# Side-chain changes in a minibinder for 3-hydroxylacyl-ACP dehydratase

The target was 3-hydroxylacyl-ACP dehydratase from Gammaproteobacteria.

Target sequence: MLARSLEGDELYTLLPHGGDMRLIEKVVDWDETKIQCQTSSHRNSDNPLRSNGRLSAVHAAEYGAQTMALHGGLLARQSGQQQPGGYLVSLRGVKLHIRYLDELDAPLQIQATQLLADSGNMLYDFVLKTESVLVAEGRAAVIVHSEQNQ

Starting binder sequence: QDEKLKKLIRKVFYLFLQKQAEENGGEIDADAPFFFGNFTPEDLIKALESLKGKEDADKYMEEAKELKQ

The two are predicted to dock like this:
């Protein structure tokens, strides 16, 4: 049984990325359909997604994708299954309410709600916000990448 | 080499998202690049032609050409 909040090395084992591409710093809480994460990596001047010193809000999709990957990994561990590798398939109805994430001086909160899970195909709604700013929202489809998913 | 391609695919994907958001007032609907097994360096070169003149497009074009070799 996994803890409801995670950070540090335990969280990092659930992410497929290493080094600077580890954008999520903490799982705050999760259950069978929902996960909330928190991070301040948008404030790091060495964030690998910055271009010309700025972190475009389009990268909200990467923050969302990593949050969904964490959710999938936690669900797999809870059921005793092999941790799935997953990747983003599509984005639908995404709205970016700001232009640059590096302008936010408060921690980012990322929330993802699983709407459907079927044979390694998952559909999520996601929201990025700070305590005071709605940053981005949308819907994403994610697929598990393993030899046994068809 | 495979990891370099995966990183480049991601960079190019976000460049396309940036263009779409700029054109549509912050709204995005997109099929994501298919995970890495579907895109070749040649595919990236072709995609980047449509972004000629964008901030990082020429840089990514050169990266893709190096991976093609």

All structures and effects on binding were predicted by computation rather than measured.

## The first helix and the pairing strand

The first mutant, Y14N/Q18S/D29I/F35Y, ranked far lower than the starting binder. In the binder's first helix, Tyr14 had lain against target His59 and Glu62, hydrogen bonding to the latter, while Gln18 had touched target Val58. Strand residue Asp29 had contacted target Arg92 and Gly93, and Phe35, in the second helix, had met target Tyr87. The mutant could not be placed reliably. Losing the Tyr14 ring was a plausible cause, but no change was tested alone.

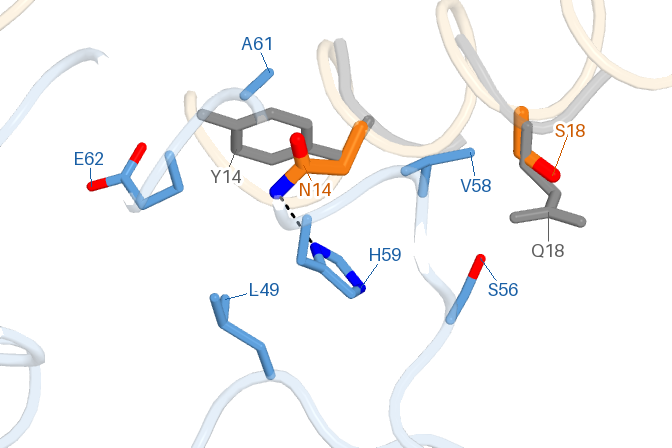
Y14N and Q18S near target Val58, His59 and Glu62, with old side chains gray, new ones orange and target residues blue. Dashes in these pictures mark polar contacts in a single prediction; the description keeps to bonds found in a majority of the models.

With I28M/A32I, predicted affinity fell. On the strand, Met28 kept the isoleucine's contacts with target Val94 and Leu96 and also reached Val58. In the second helix, Ile32 added target Ser90 to the alanine's contacts with Leu88 and Val89. Backbone hydrogen bonds survived at both positions, so the contacts did not explain the decline.

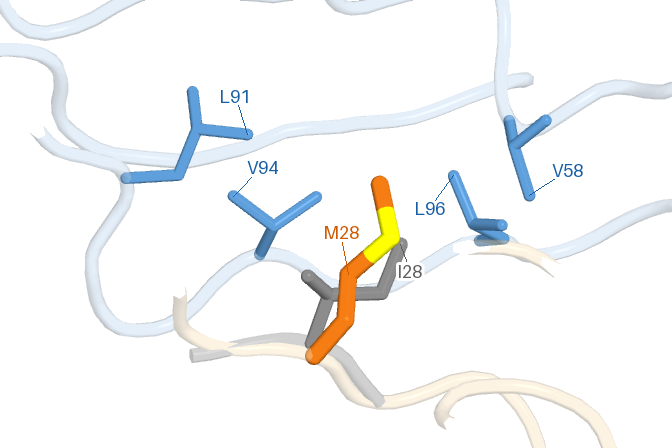
I28M among target Val58, Leu91, Val94 and Leu96.

E3A/R10K/Q18E/E55P left the ranking about level. In the first helix, position 3 stayed clear of the target, Lys10 kept the arginine's salt bridge to target Glu62 but left Met21, and Glu18 touched target Ser56 as well as Val58. Loop residue Pro55 gave up the glutamate's hydrogen bond to target Asn52. These changes were not carried forward.

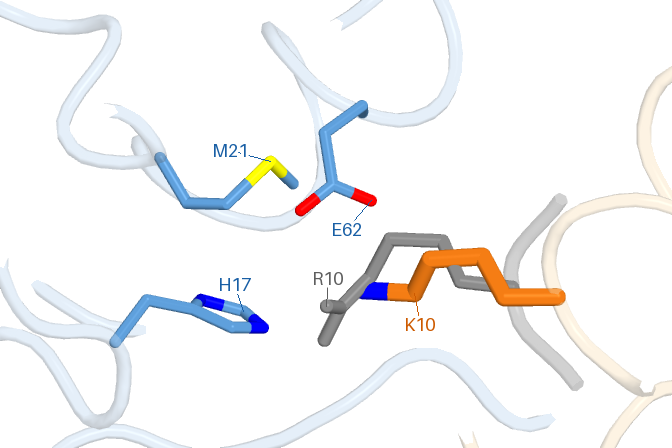
R10K beside target His17, Met21 and Glu62.

Y14R/I28L was expected to hurt greatly, and it yielded no dependable model of the complex. Arginine replaced the ring that had rested on target His59 and Glu62 with a flexible, charged chain, while leucine moved the branch point of the side chain facing target Val94 and Leu96. This result again suggested a need for Tyr14, although the strand change may have contributed.

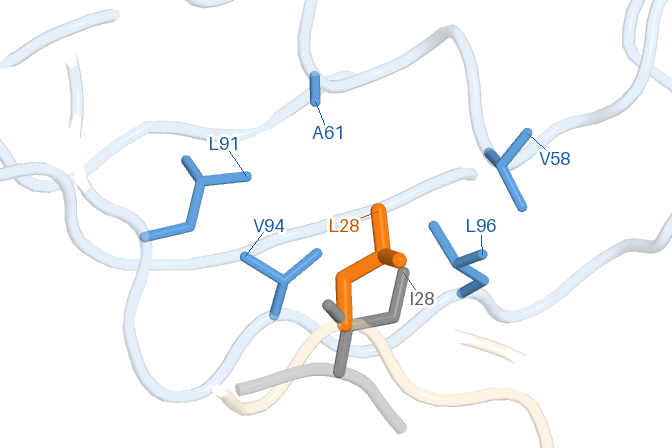
I28L with target Val58, Leu91, Val94 and Leu96.

Q18Y/D31Q ranked below the parent sequence, which was still the starting binder. The larger Tyr18 only grazed target Val58, where glutamine had packed, and neutral Gln31 lost the strand's salt bridge to target Arg92. Binder Asp29 and Ala32 also lost packing, for which a new salt bridge from binder Glu22 to target Arg99 apparently did not compensate.

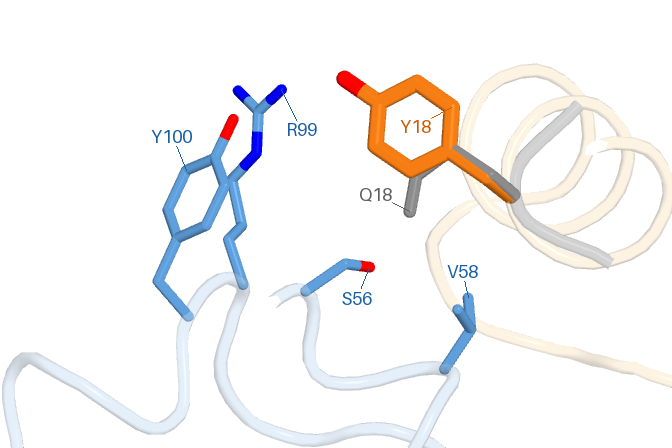
Q18Y near target Ser56, Val58, Arg99 and Tyr100.

## The periphery and the loop after the third helix

Predicted affinity hardly moved with I9A/K68L. These positions, in the first and fourth helices, made no lasting contact with the target before or after, which probably explained their tolerance. The parent sequence was retained.

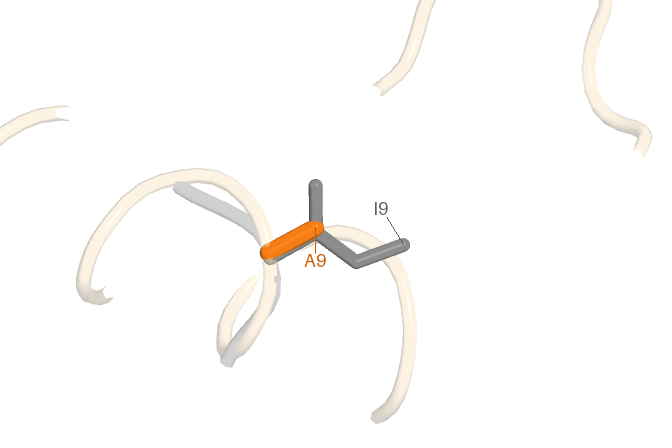
I9A, with no target residue near enough to draw.

The mutant E55D/D56E ranked far lower. In this binder loop, Glu55 had hydrogen bonded to target Asn52 and Asp56 to target Ser51, and neither replacement held a steady contact. Both changes preserved charge and altered length by a single methylene group, suggesting that reach and geometry mattered at one or both positions.

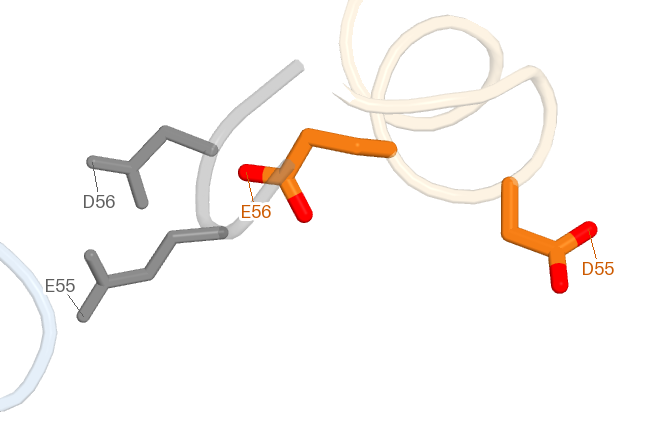
E55D and D56E, with the old binder laid onto the new pose and no target residue near enough to draw.

## The surface around target Leu91 and Val94

Predicted affinity fell sharply for L17F/D31G. In the first helix, Phe17 met target Val58 and Leu91, as leucine had. Gly31 lost the salt bridge to target Arg92, and binder Asp29 and Ala30 lost their contacts with that arginine too. Flexible glycine may have loosened the strand, though the bulkier ring could also have been responsible.

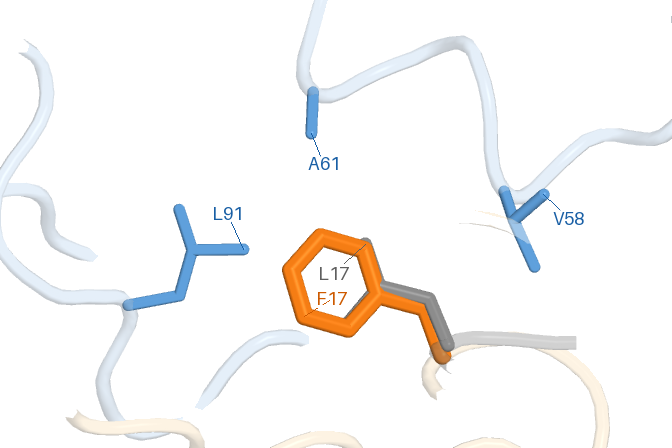
L17F facing target Val58, Ala61 and Leu91.

I28N/P33Y ranked far below the parent sequence, and its position on the target was uncertain. Asparagine put a polar amide where Ile28 had nestled against target Val94 and Leu96, probably a poor match for those hydrophobic side chains. Pro33, in the second helix, had made no steady contact, but an effect of tyrosine there could not be excluded.

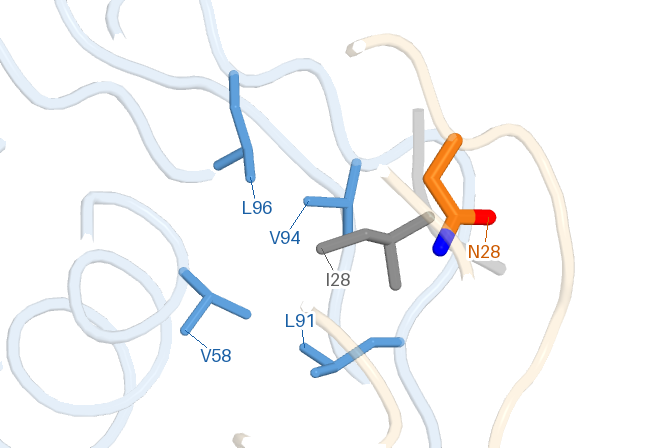
I28N near target Val58, Leu91, Val94 and Leu96.

## Target Met21 and the edge of the sheet

With R10K/P33R, predicted affinity rose. Lys10 kept the salt bridge to target Glu62 and now packed against it, while binder Lys7 took over contact with target Met21. Arg33 lay against target Val89 and formed a backbone hydrogen bond with it, plausibly because arginine has the backbone NH that proline lacks. Since R10K had appeared in a neutral mutant, P33R was the likelier contributor, although it was not isolated. The salt bridge from binder Asp31 to target Arg92 disappeared, so it seemed dispensable here. This mutant became the parent sequence.

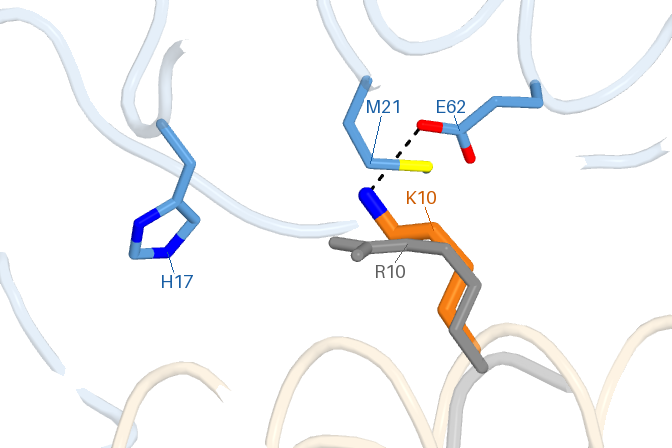
R10K with target His17, Met21 and Glu62.

K7L/E55P was expected to help. In the first helix, Leu7 gave up the lysine's salt bridge to target Asp20 but stayed against Met21, a suitable partner for a nonpolar side chain. Pro55 lost the hydrogen bond and packing with target Asn52. A better hydrophobic match or a stiffer loop might have outweighed these losses, and both changes were carried forward.

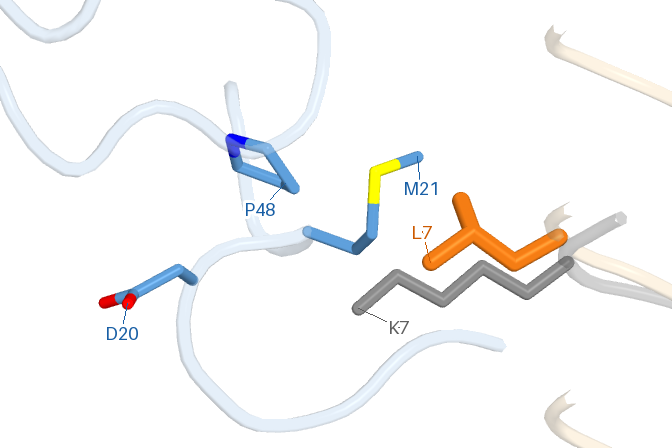
K7L beside target Asp20, Met21 and Pro48.

I28V/S50T/K54M/K68A ranked higher than that parent sequence. Val28 preserved the isoleucine's backbone hydrogen bond and packing with target Val94, using a smaller side chain that also suits strands. Positions 50, 54 and 68, in the third helix, following loop and fourth helix, remained outside the interface. Elsewhere, binder Gln18 gained contact with target Ser56, and binder Asp29 regained target Arg92. No single change could be credited, and all four entered the parent sequence.

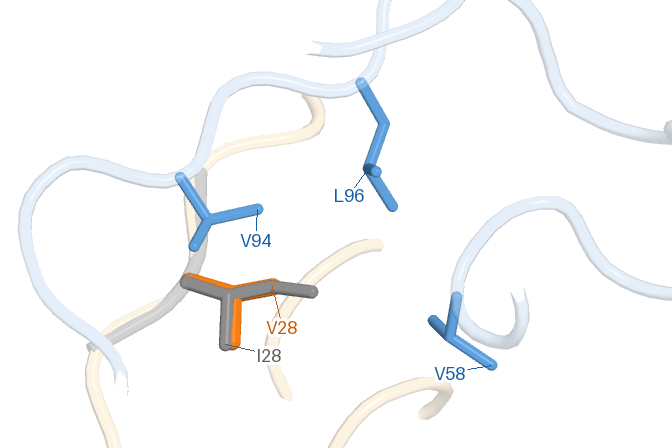
I28V next to target Val58, Val94 and Leu96.

## The target strand from Leu88 to Arg92

A large fall in predicted affinity followed L17W/D31F. Leu17 had rested on target Val58, whereas Trp17 met Leu91 instead. Phe31 reached target Ser90, where aspartate had only brushed Val89. Meanwhile, binder Phe13 lost its packing with target Leu88 and Leu91, suggesting that the added bulk displaced neighboring contacts.

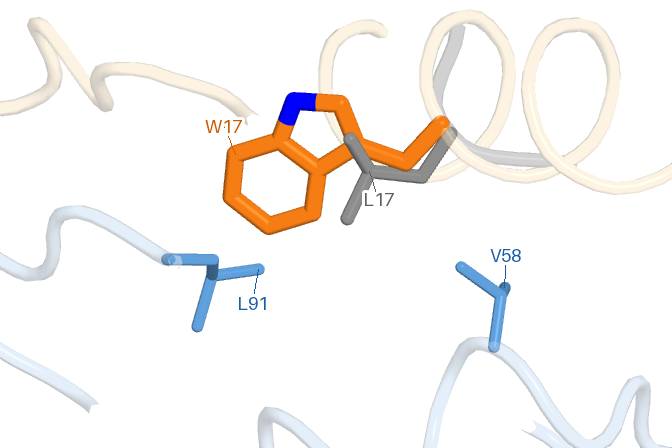
L17W with target Val58 and Leu91.

K10R/A32W ranked far lower. Arg10 kept the polar bonds to target His17 and Glu62 but lost the lysine's packing on Met21 and Glu62. Trp32 extended the alanine's contacts to target Ser90 and Leu91 and hydrogen bonded to the Leu88 backbone, while binder Phe13 lost target Leu91. As with the earlier isoleucine, a larger residue at position 32 touched more of the target in a lower-ranked mutant, hinting at limited room.

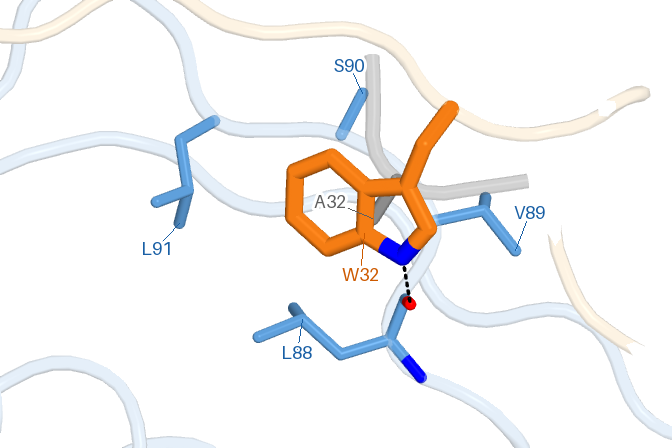
A32W along target Leu88, Val89, Ser90 and Leu91.

Q18F/A21V/D29G/R33V was expected to hurt severely. In the first helix, Phe18 kept target Val58 but lost Ser56, and Val21 packed on target Leu96, which alanine had scarcely reached. Gly29 lost the aspartate's contacts with target Arg92 and Gly93. The backbone hydrogen bonds from binder position 33 to target Val89 and from binder Ala30 to target Leu91 also vanished. Disrupted strand pairing was a likely explanation, and a backbone NH at position 33 was evidently not sufficient in this setting.

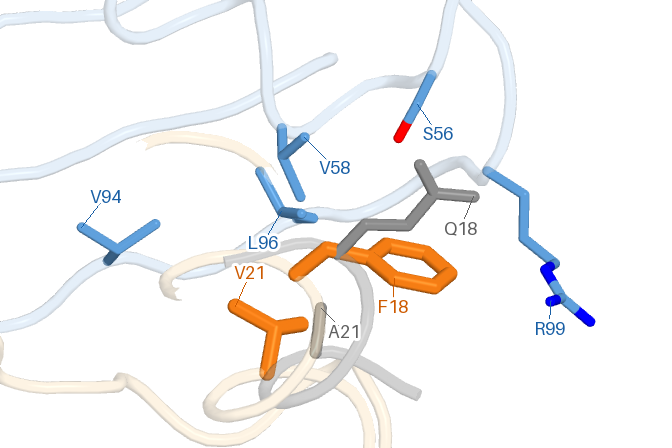
Q18F and A21V near target Ser56, Val58 and Leu96.

## Polar contacts at target Glu62, Ser51 and Gly93

For K10R/D56V, predicted affinity fell. Arg10 retained target Glu62 but lost the lysine's contacts with His17 and Met21. Nonpolar Val56 could not reproduce the aspartate's hydrogen bond to target Ser51. Both mutants that replaced Asp56 ranked lower, whereas proline at position 55 was tolerated, pointing to Asp56 as the more important loop contact.

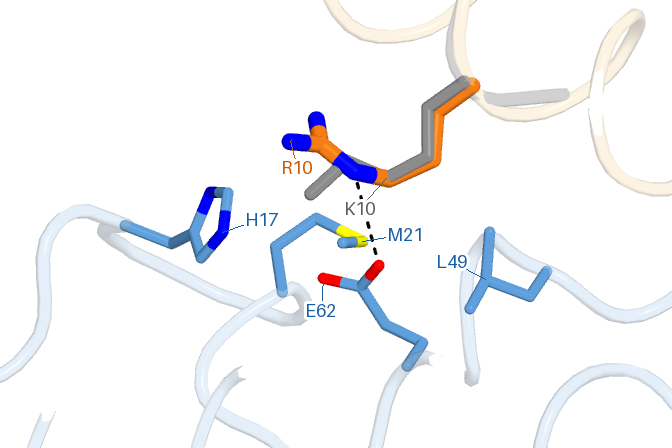
K10R among target His17, Met21, Leu49 and Glu62.

K10R/Q18E/V28L/D29K ranked lower than the parent sequence. Arg10 again lost target His17 and Met21, and Glu18 lost target Ser56. Leu28 kept target Val94 and added Leu96. Lys29 lost the hydrogen bond to target Gly93 and only skimmed Arg92, whose like charge may have repelled it. The separate effects could not be resolved.

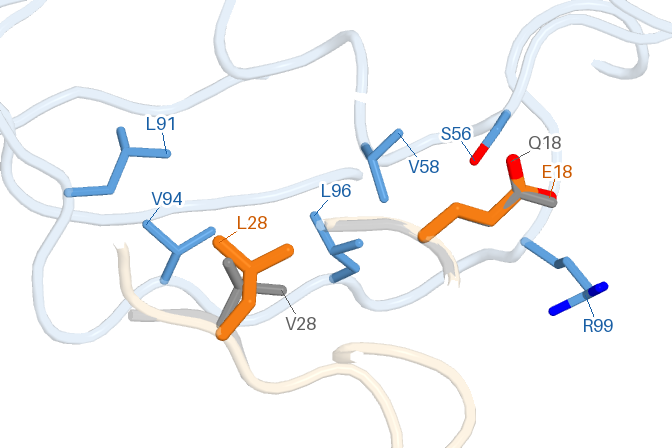
V28L and Q18E near target Ser56, Val58, Val94 and Leu96.

## The interface as a whole

The best design carried K7L/R10K/I28V/P33R/S50T/K54M/E55P/K68A. It ranked far higher than the starting binder, and its interface was predicted with confidence.

Final binder sequence: QDEKLKLLIKKVFYLFLQKQAEENGGEVDADARFFFGNFTPEDLIKALETLKGMPDADKYMEEAKELAQ

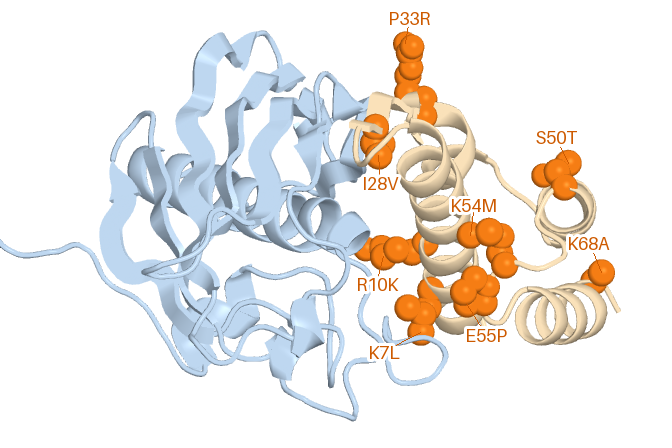
The final complex, with the target pale blue, the binder pale orange and side chains that differ from the start as orange spheres.

The predictions favored a binder that paired its backbone with the target's, through Gly26, Val28, Ala30, Ala32 and Arg33 opposite target Leu96, Val94, Leu91 and Val89. This stretch appeared to suit a β-branched hydrophobic residue at 28, aspartate at 29 beside target Arg92, a small residue at 32 and arginine in place of proline at 33.

On the binder's first helix, they favored nonpolar Leu7 against target Met21, with positively charged Lys10 and aromatic Tyr14 at target Glu62. Binder Phe13 covered target Leu88 and Leu91, while moderately sized Leu17 and Gln18 met target Val58. In the loop, the short carboxylate of Asp56 hydrogen bonded to target Ser51.

The predictions disfavored mutants that replaced Tyr14 or Asp56, put glycine in the strand or a polar residue at 28, added aromatic rings at 17 or 18, or enlarged Ala32. Because every mutant combined several changes, each of these preferences remained an inference.